Student: The target is a DUF4232 domain-containing protein from Actinoplanes: MRNTPMCWRRATAALAALLLMSACTDPASGAAQAAPQALSDPCLTSDLTATITLRPAQPDSTVREALVALTNATAATCSLNGWLTMTLINAARQVVPVPATKLDKPTQPTTFELEAGGVAYTGLKWISCEKTSASCPVGANIRYSLSLTSDGPVATLTDFPTPKRTRITMSELRTGVLTPSSDQALTW

The starting nanobody, numbered sequentially like the target, is: EVQLLESGGGLVQPGGSLRLSCAASGRTLEDYDVAWFRQAPGKERELVSEIKIDGDIDYADSVKGRFTISRDNSKNTLYLQMNSLKPEDTAVYYCNAFRNLGRYTDDYWGQGTLVTVSS

Predicted starting complex, target first:
């Protein structure tokens, strides 16, 4: 008897049956029916714009750091998880190979929603090298992608010196996890 | 879509001059950063000169004073006047039209024109 849809309305039908009520009523840890909210479709690289803001150099360190801000430039919410693939390119926008590592920093990746106009963050860190060394990769800008490809859009660079002739030296680069908050993007 | 066609390359003696042209079709070059790049054998493609959308002009140090970039908007054509040519100017020269629209990048290249400076 429990399971007839009534409890909810039991049977109303039983018109004559005013005697029906009862009780019953209900149940249910059903309290816990906050159904998990369905996640939005995954963000596409083409949904996003990126700004990379260079942090001041630290004394006596070859490590350079930049905050990456990804903005959802569409009218629809999308979901993010994981890392951004970032690729050094020269002034002619050809790929400059650099060893790259994606780190579980500041924490393991989690999925989150990025609303229209919303901003996600990650940290980009690299080892600068001597520009005159034949083994020092030199580029002029950075492409970004949510996939593993190197063919994404070109980021906007902010606070890089010599903005008309930007030169970025990188012997290796590291990226952190995409997060909804900028506070932790570079604390690693 | 923009199509770019370079012309004017050739063989020239040191000290000589050439004028490169880049005819564009599809869209007006006024809406782009327009540039000449060059690539010598075994070397990376390098910027020679650029006219930015705002009209700002820049030159690589190695060509400053010898090369002049210009644009004729009525003909939708970019030019490079190259004077006092040196053997190290030998390269394939490429026309480029570029703009970053945020989520999209328009980046158009010509097929190149060969400049050889040799006695």

Tutor: All structures and binding effects here are computed, not measured.

Student: The binder's Asp107, in CDR3, rests against the target's Arg93 and forms a salt bridge with it. How would binding shift with D107L?

Tutor: It would likely weaken sharply. No reliable pose emerges, probably because leucine cannot pair with the arginine's positive charge.

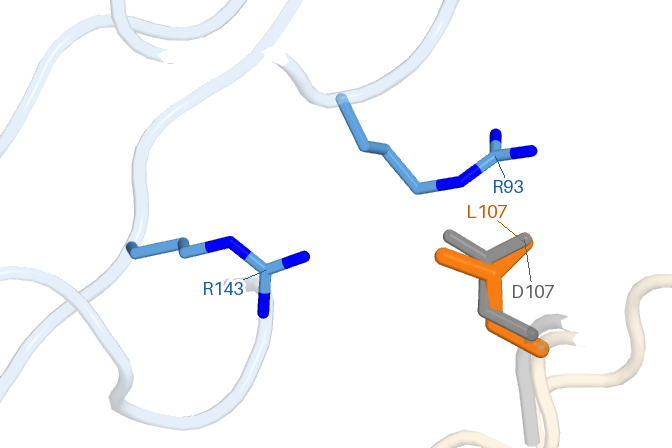
D107L near the target's Arg93 and Arg143, with the old side chain gray, the new one orange and target residues blue. Here and below, any dashes link polar atoms that lie close in one sampled model; the description keeps to bonds found in a majority of the models.

Student: In CDR3, Phe98 packs against the target's Arg93 and Gly102 grazes its Thr49, Tyr144, Pro153 and Val154. Arg103 hydrogen-bonds to the target's Ser46 backbone and touches Asp47, Leu48, Thr49 and Ala73. Does F98W+G102Q+R103Y weaken or strengthen the association?

Tutor: It is predicted to weaken it greatly, leaving the placement uncertain. Crowding at 102 or losing arginine's reach could be responsible, but the substitutions are not separated.

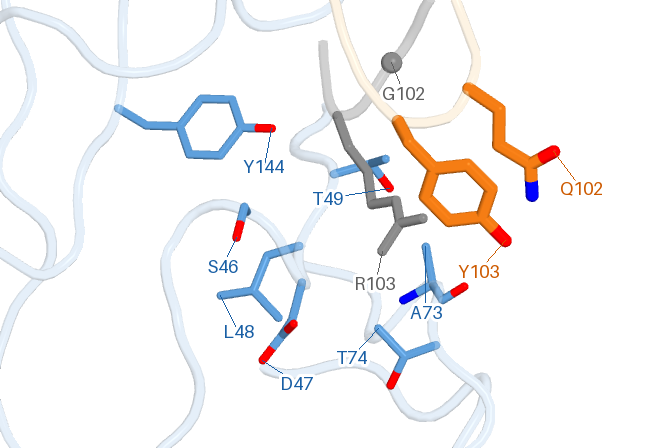
R103Y and G102Q near the target's Ser46 to Thr49, Ala73 and Tyr144.

Student: Asp58, in CDR2, pairs with the target's Arg165, and Asn100, in CDR3, hydrogen-bonds to its Val154 backbone. How does D58W+F98Q+N100F fare, changing Phe98 as well?

Tutor: Far worse in the prediction, with no dependable pose. A charge, an aromatic ring and a hydrogen-bonding amide are replaced together, and any might matter.

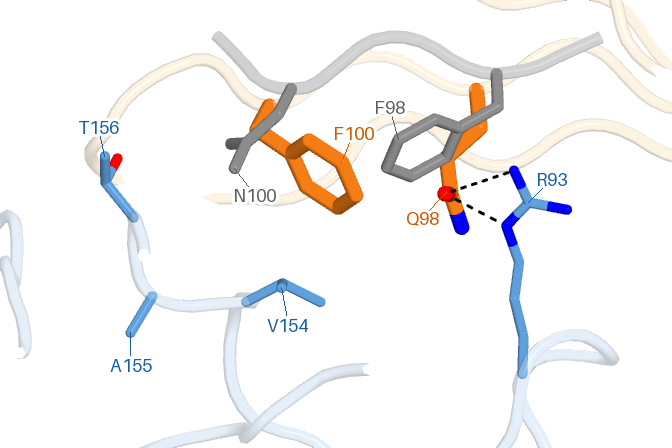
N100F and F98Q near the target's Arg93 and Val154.

Student: The backbone of Tyr59, in CDR2, hydrogen-bonds to the target's Arg165. Can Y59H+F98A+R103G, which also alters the contacts with Arg93 and Ser46, out-bind the working design?

Tutor: No, it is expected to fall far short, and its docking is unresolved. Alanine and glycine plausibly leave too little side chain to reach the target.

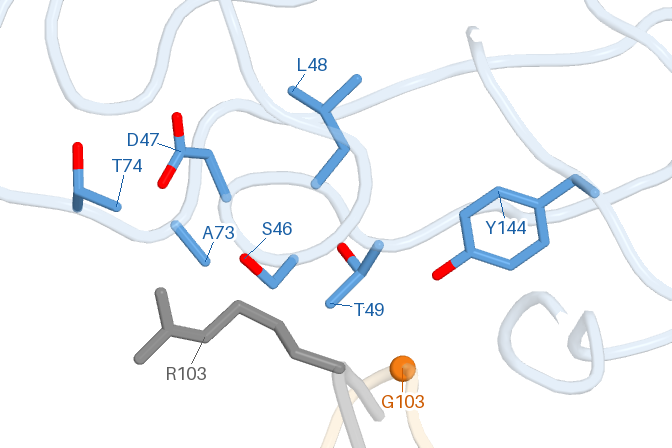
R103G near the target's Ser46 to Thr49 and Ala73.

Student: What would F98D+N100L+G102I do at the CDR3 positions facing the target's Arg93 and Val154?

Tutor: Binding would probably drop steeply, and no convincing complex forms. Aspartate might suit Arg93's charge, but it lacks a ring, leucine has no hydrogen-bonding side chain, and isoleucine adds bulk.

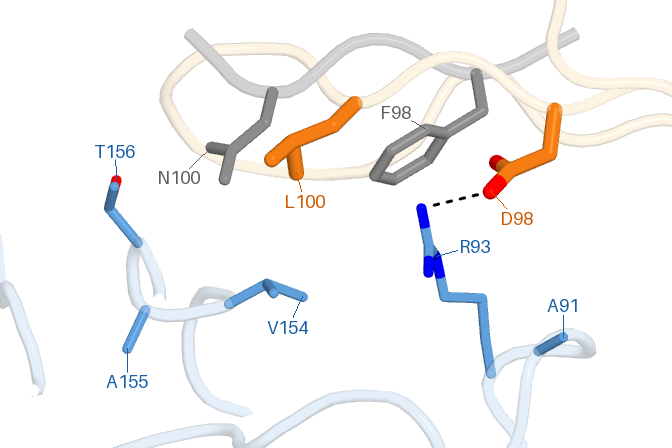
N100L and F98D near the target's Arg93 and Val154.

Student: Thr28 in CDR1 and Lys52 in CDR2 have no stable target contact, while Phe98 lies on Arg93. Does T28S+K52D+F98Y loosen or tighten the association?

Tutor: It loosens it greatly in the model. Asp52 gains a salt bridge with the target's Lys164, but the pose moves and neither Ser28 nor Tyr98 holds a contact. The binder also loses Arg45's packing on Ala92, Tyr59's bond to Arg165 and Asp107's packing on Arg93. One new charge pair apparently cannot repay that.

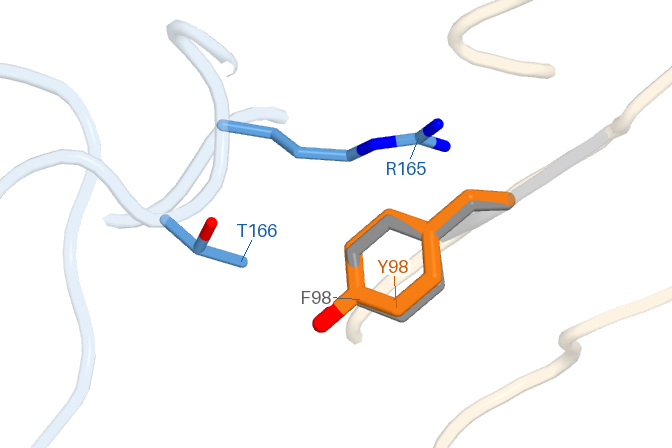
F98Y with the target's Arg165 and Thr166, the old binder overlaid on the new pose.

Student: Thr105, in CDR3, touches the target's Val154, while Tyr59 and Phe98 meet Arg165 and Arg93. How does Y59R+F98W+T105Y compare?

Tutor: It is predicted to fare better, and becomes the working design. Trp98 spans the target's Arg93 and Val154. Tyr105 hydrogen-bonds to Arg143 and lies against it and Pro153, while Arg59 has no lasting contact. The larger rings probably cover more target surface, though this mutant cannot divide the credit.

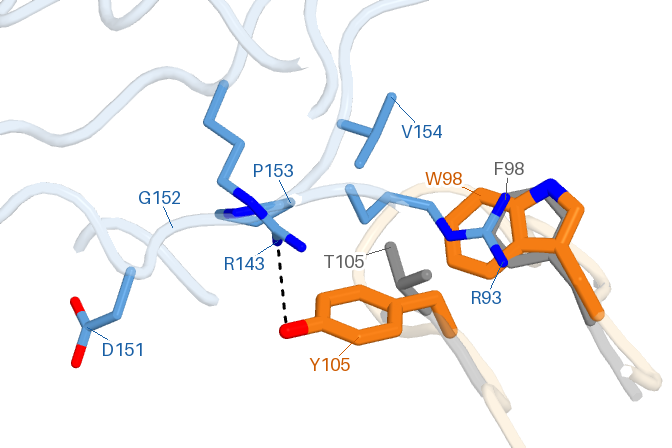
T105Y and F98W near the target's Arg93, Arg143, Pro153 and Val154.

Student: Lys52 now sits near the target's like-charged Arg165. Can K52E+W98Y+Y105W, which also swaps those two rings, beat the working design?

Tutor: No, its predicted binding is far poorer, without a trustworthy pose. Glutamate should relieve the repulsion, so the ring swaps may be the cost, but that is unproven.

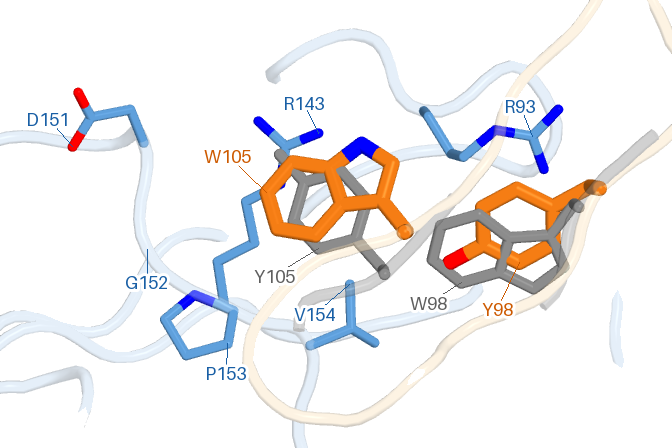
Y105W and W98Y near the target's Arg93, Arg143, Pro153 and Val154.

Student: Arg103 still bonds to the target's Ser46 backbone and touches Asp47, Thr49 and Ala73. How would R103N alone shift binding?

Tutor: It would likely weaken severely, with no settled pose. Asparagine can donate hydrogen bonds, but is probably too short to reproduce arginine's bond and packing.

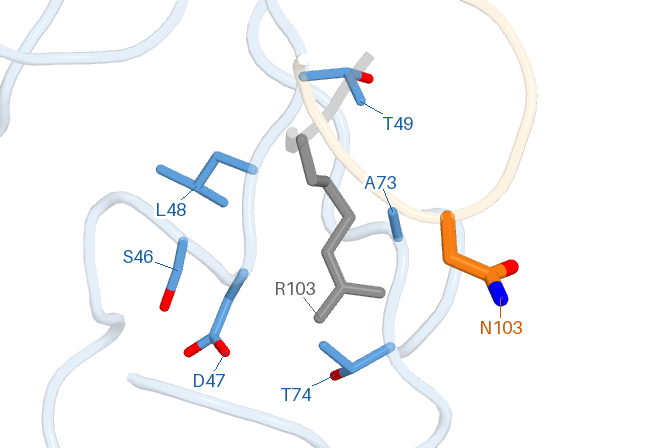
R103N near the target's Ser46 to Thr49 and Ala73.

Student: In the working design, Glu50 of CDR2 forms a salt bridge with the target's Arg165. Does E50L weaken or strengthen the association?

Tutor: The prediction is a large weakening. Leu50 only brushes the target's Ala91 and Arg93, and the binder's Leu47 trades Arg165 for Ala91. Arg103 loses Thr49, and Tyr105 loses its bond to Arg143. Removing the charge pair seems to unsettle distant contacts too.

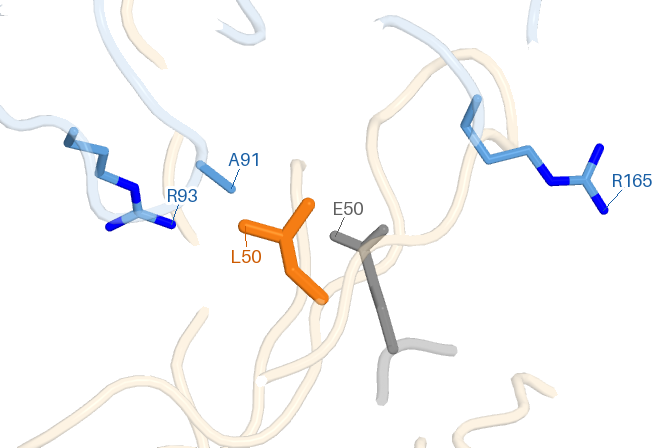
E50L near the target's Ala91, Arg93 and Arg165.

Student: Asn100 bonds to the target's Val154, Gly102 skims the surface nearby, and Asp107 pairs with Arg93. How does N100S+G102S+D107R fare?

Tutor: Much worse, as modelled, and its position is unclear. Arg107 would put positive charge beside Arg93, a plausible cause, although both serines could contribute.

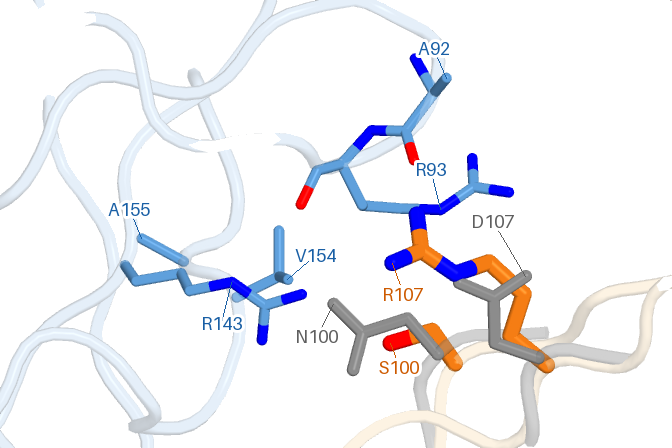
D107R and N100S near the target's Arg93, Arg143 and Val154.

Student: Tyr105 hydrogen-bonds to the target's Arg143 and packs against it and Pro153. Can Y105D out-bind the working design?

Tutor: Yes, it is predicted to, and Asp105 is carried forward. It forms a salt bridge with Arg143. The binder's Gly102 gains a backbone hydrogen bond to Tyr144 and Asp56 gains packing on Lys164, though its Leu47 leaves Arg165. Matching Arg143's charge appears to be worth more than covering it with a ring.

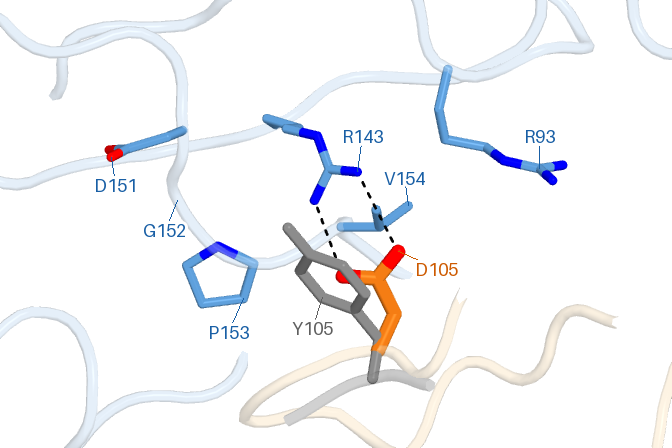
Y105D near the target's Arg93, Arg143 and Pro153.

Student: Asp58 and Asp107 pair with the target's Arg165 and Arg93, and Arg103 bonds to its Ser46. How would binding respond to D58S+R103K+D107E?

Tutor: It would probably weaken greatly, and no pose is credible. Two substitutions preserve charge but alter shape, while serine removes a charge, so either geometry or the lost pairing could explain it.

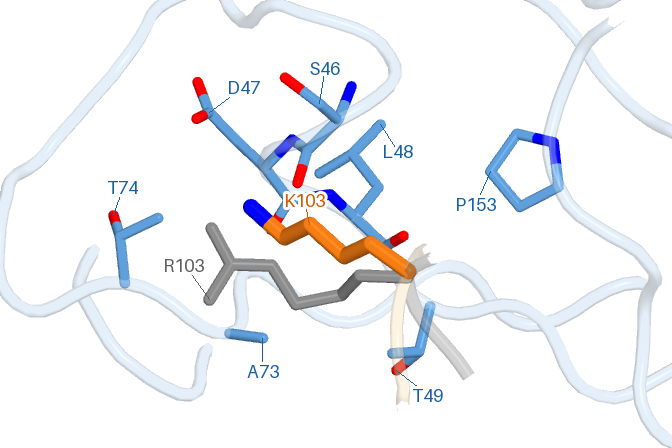
R103K near the target's Ser46 to Thr49 and Ala73.

Student: Asp56, in CDR2, pairs with the target's Lys164, Asp58 with Arg165, and Gly102 bonds to Tyr144. Does D56E+D58S+G102D weaken or strengthen the association?

Tutor: Predicted binding weakens heavily, with no well-defined complex. Serine at 58 again gives up a salt bridge, but the longer acid at 56 or added bulk at 102 might also hurt.

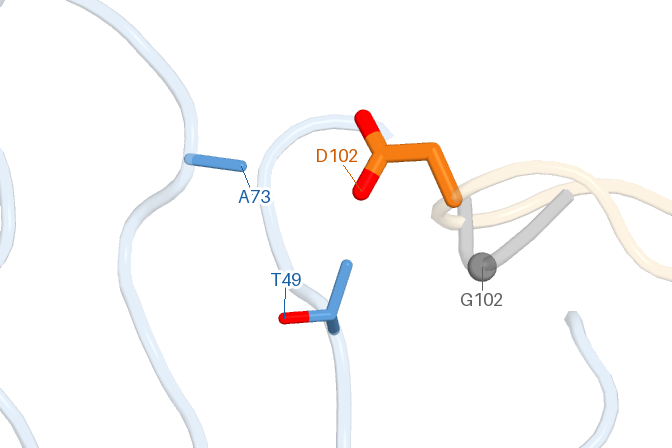
G102D near the target's Thr49 and Ala73.

Student: Gly102 makes that Tyr144 bond through its backbone. How does G102T fare on its own?

Tutor: Far worse by prediction, lacking a reliable pose. Threonine's branched side chain may crowd the target or restrict a backbone turn that glycine allows. That fits every replacement tried here.

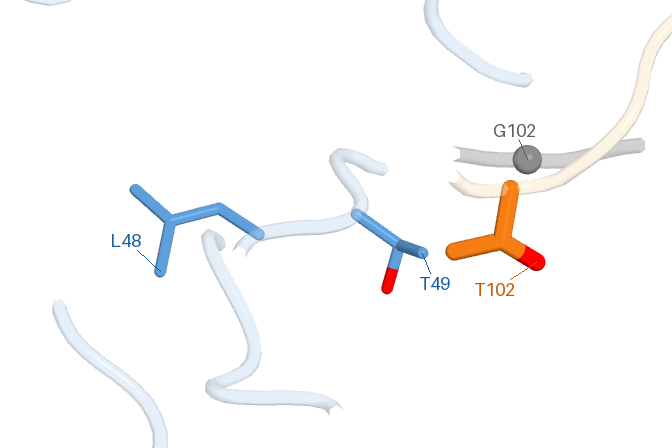
G102T near the target's Leu48 and Thr49.

Student: Trp98 lies across the target's Arg93 and Val154. Can W98F, restoring the original residue, outdo the working design?

Tutor: No, it is expected to fall far short, with uncertain docking. The smaller ring probably cannot span both residues, which supports tryptophan's value in this design, although phenylalanine gave a pose at the start.

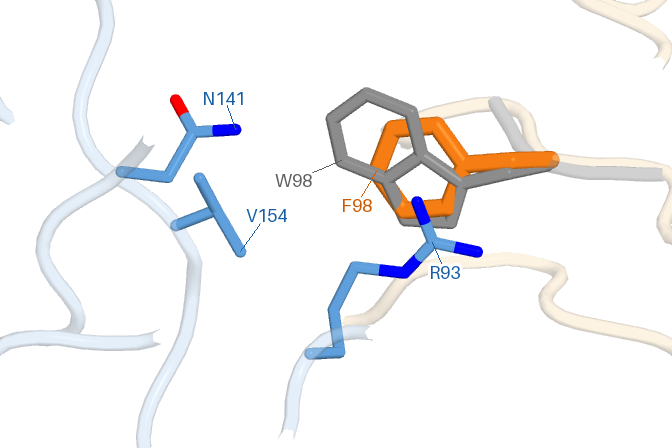
W98F near the target's Arg93, Asn141 and Val154.

Student: Asn96, in CDR3, hydrogen-bonds to the target's Arg93. How would N96H shift binding?

Tutor: It would likely weaken drastically, and no firm pose results. Histidine can accept a hydrogen bond, but its bulkier ring may not fit where the amide does.

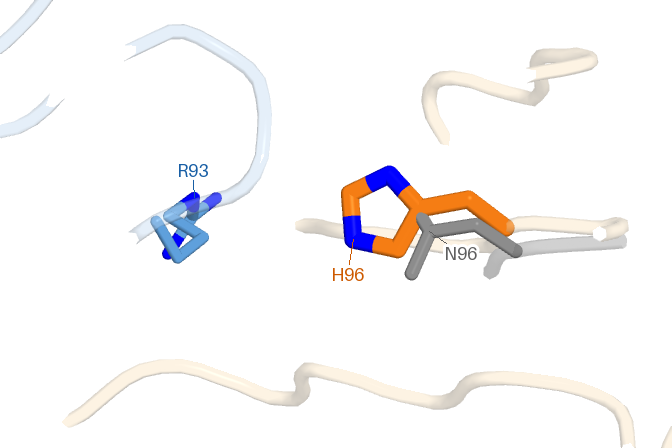
N96H near the target's Arg93.

Student: Asn100 bonds to the target's Val154 backbone. Does N100F by itself weaken or strengthen the association?

Tutor: It weakens it greatly in the prediction, leaving the placement unresolved. Although valine is hydrophobic, its backbone seems to need a well-placed polar partner, which phenylalanine cannot supply.

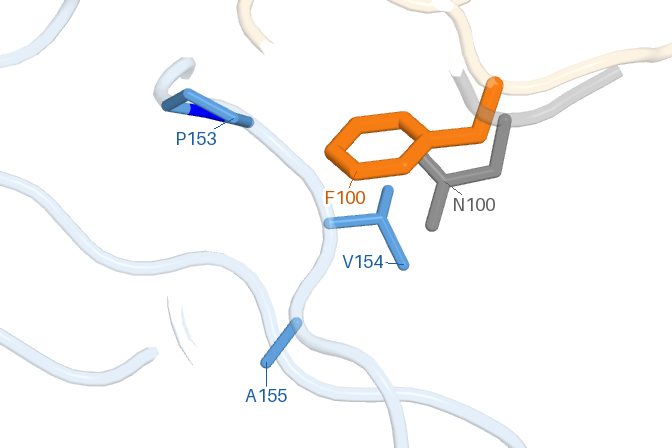
N100F near the target's Pro153, Val154 and Ala155.

Student: Which design comes out best overall?

Tutor: The one carrying Y59R+F98W+T105D, with a confidently modelled interface and far better predicted binding than the start: EVQLLESGGGLVQPGGSLRLSCAASGRTLEDYDVAWFRQAPGKERELVSEIKIDGDIDRADSVKGRFTISRDNSKNTLYLQMNSLKPEDTAVYYCNAWRNLGRYDDDYWGQGTLVTVSS

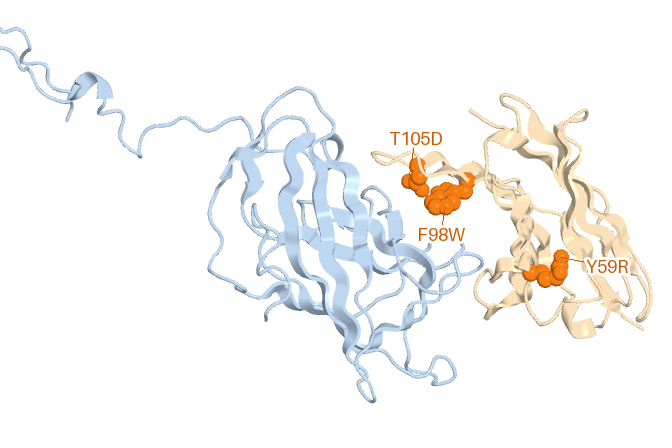
The final complex, with the target pale blue, the binder pale orange and side chains differing from the start as orange spheres.

Student: What does this target want from a binder?

Tutor: The predictions favor acids facing its positive residues: Asp105 for Arg143, Asp107 for Arg93, Asp56 for Lys164 and Asp58 for Arg165, though the last two are never changed alone. They also favor keeping Glu50, despite its salt bridge not appearing in the final model.

Within CDR3, they favor the broad Trp98 ring over Arg93 and Val154, small amides at 96 and 100 for Arg93 and the Val154 backbone, glycine at 102 against Tyr144, and a long Arg103 reaching Ser46. The framework's Phe37, Arg45 and Trp109 pack around the target's Ala92, but are untested.

They disfavor replacing Glu50 or Asp107 with a hydrophobic residue, adding bulk at 96, 100 or 102, and shrinking 98 or 103.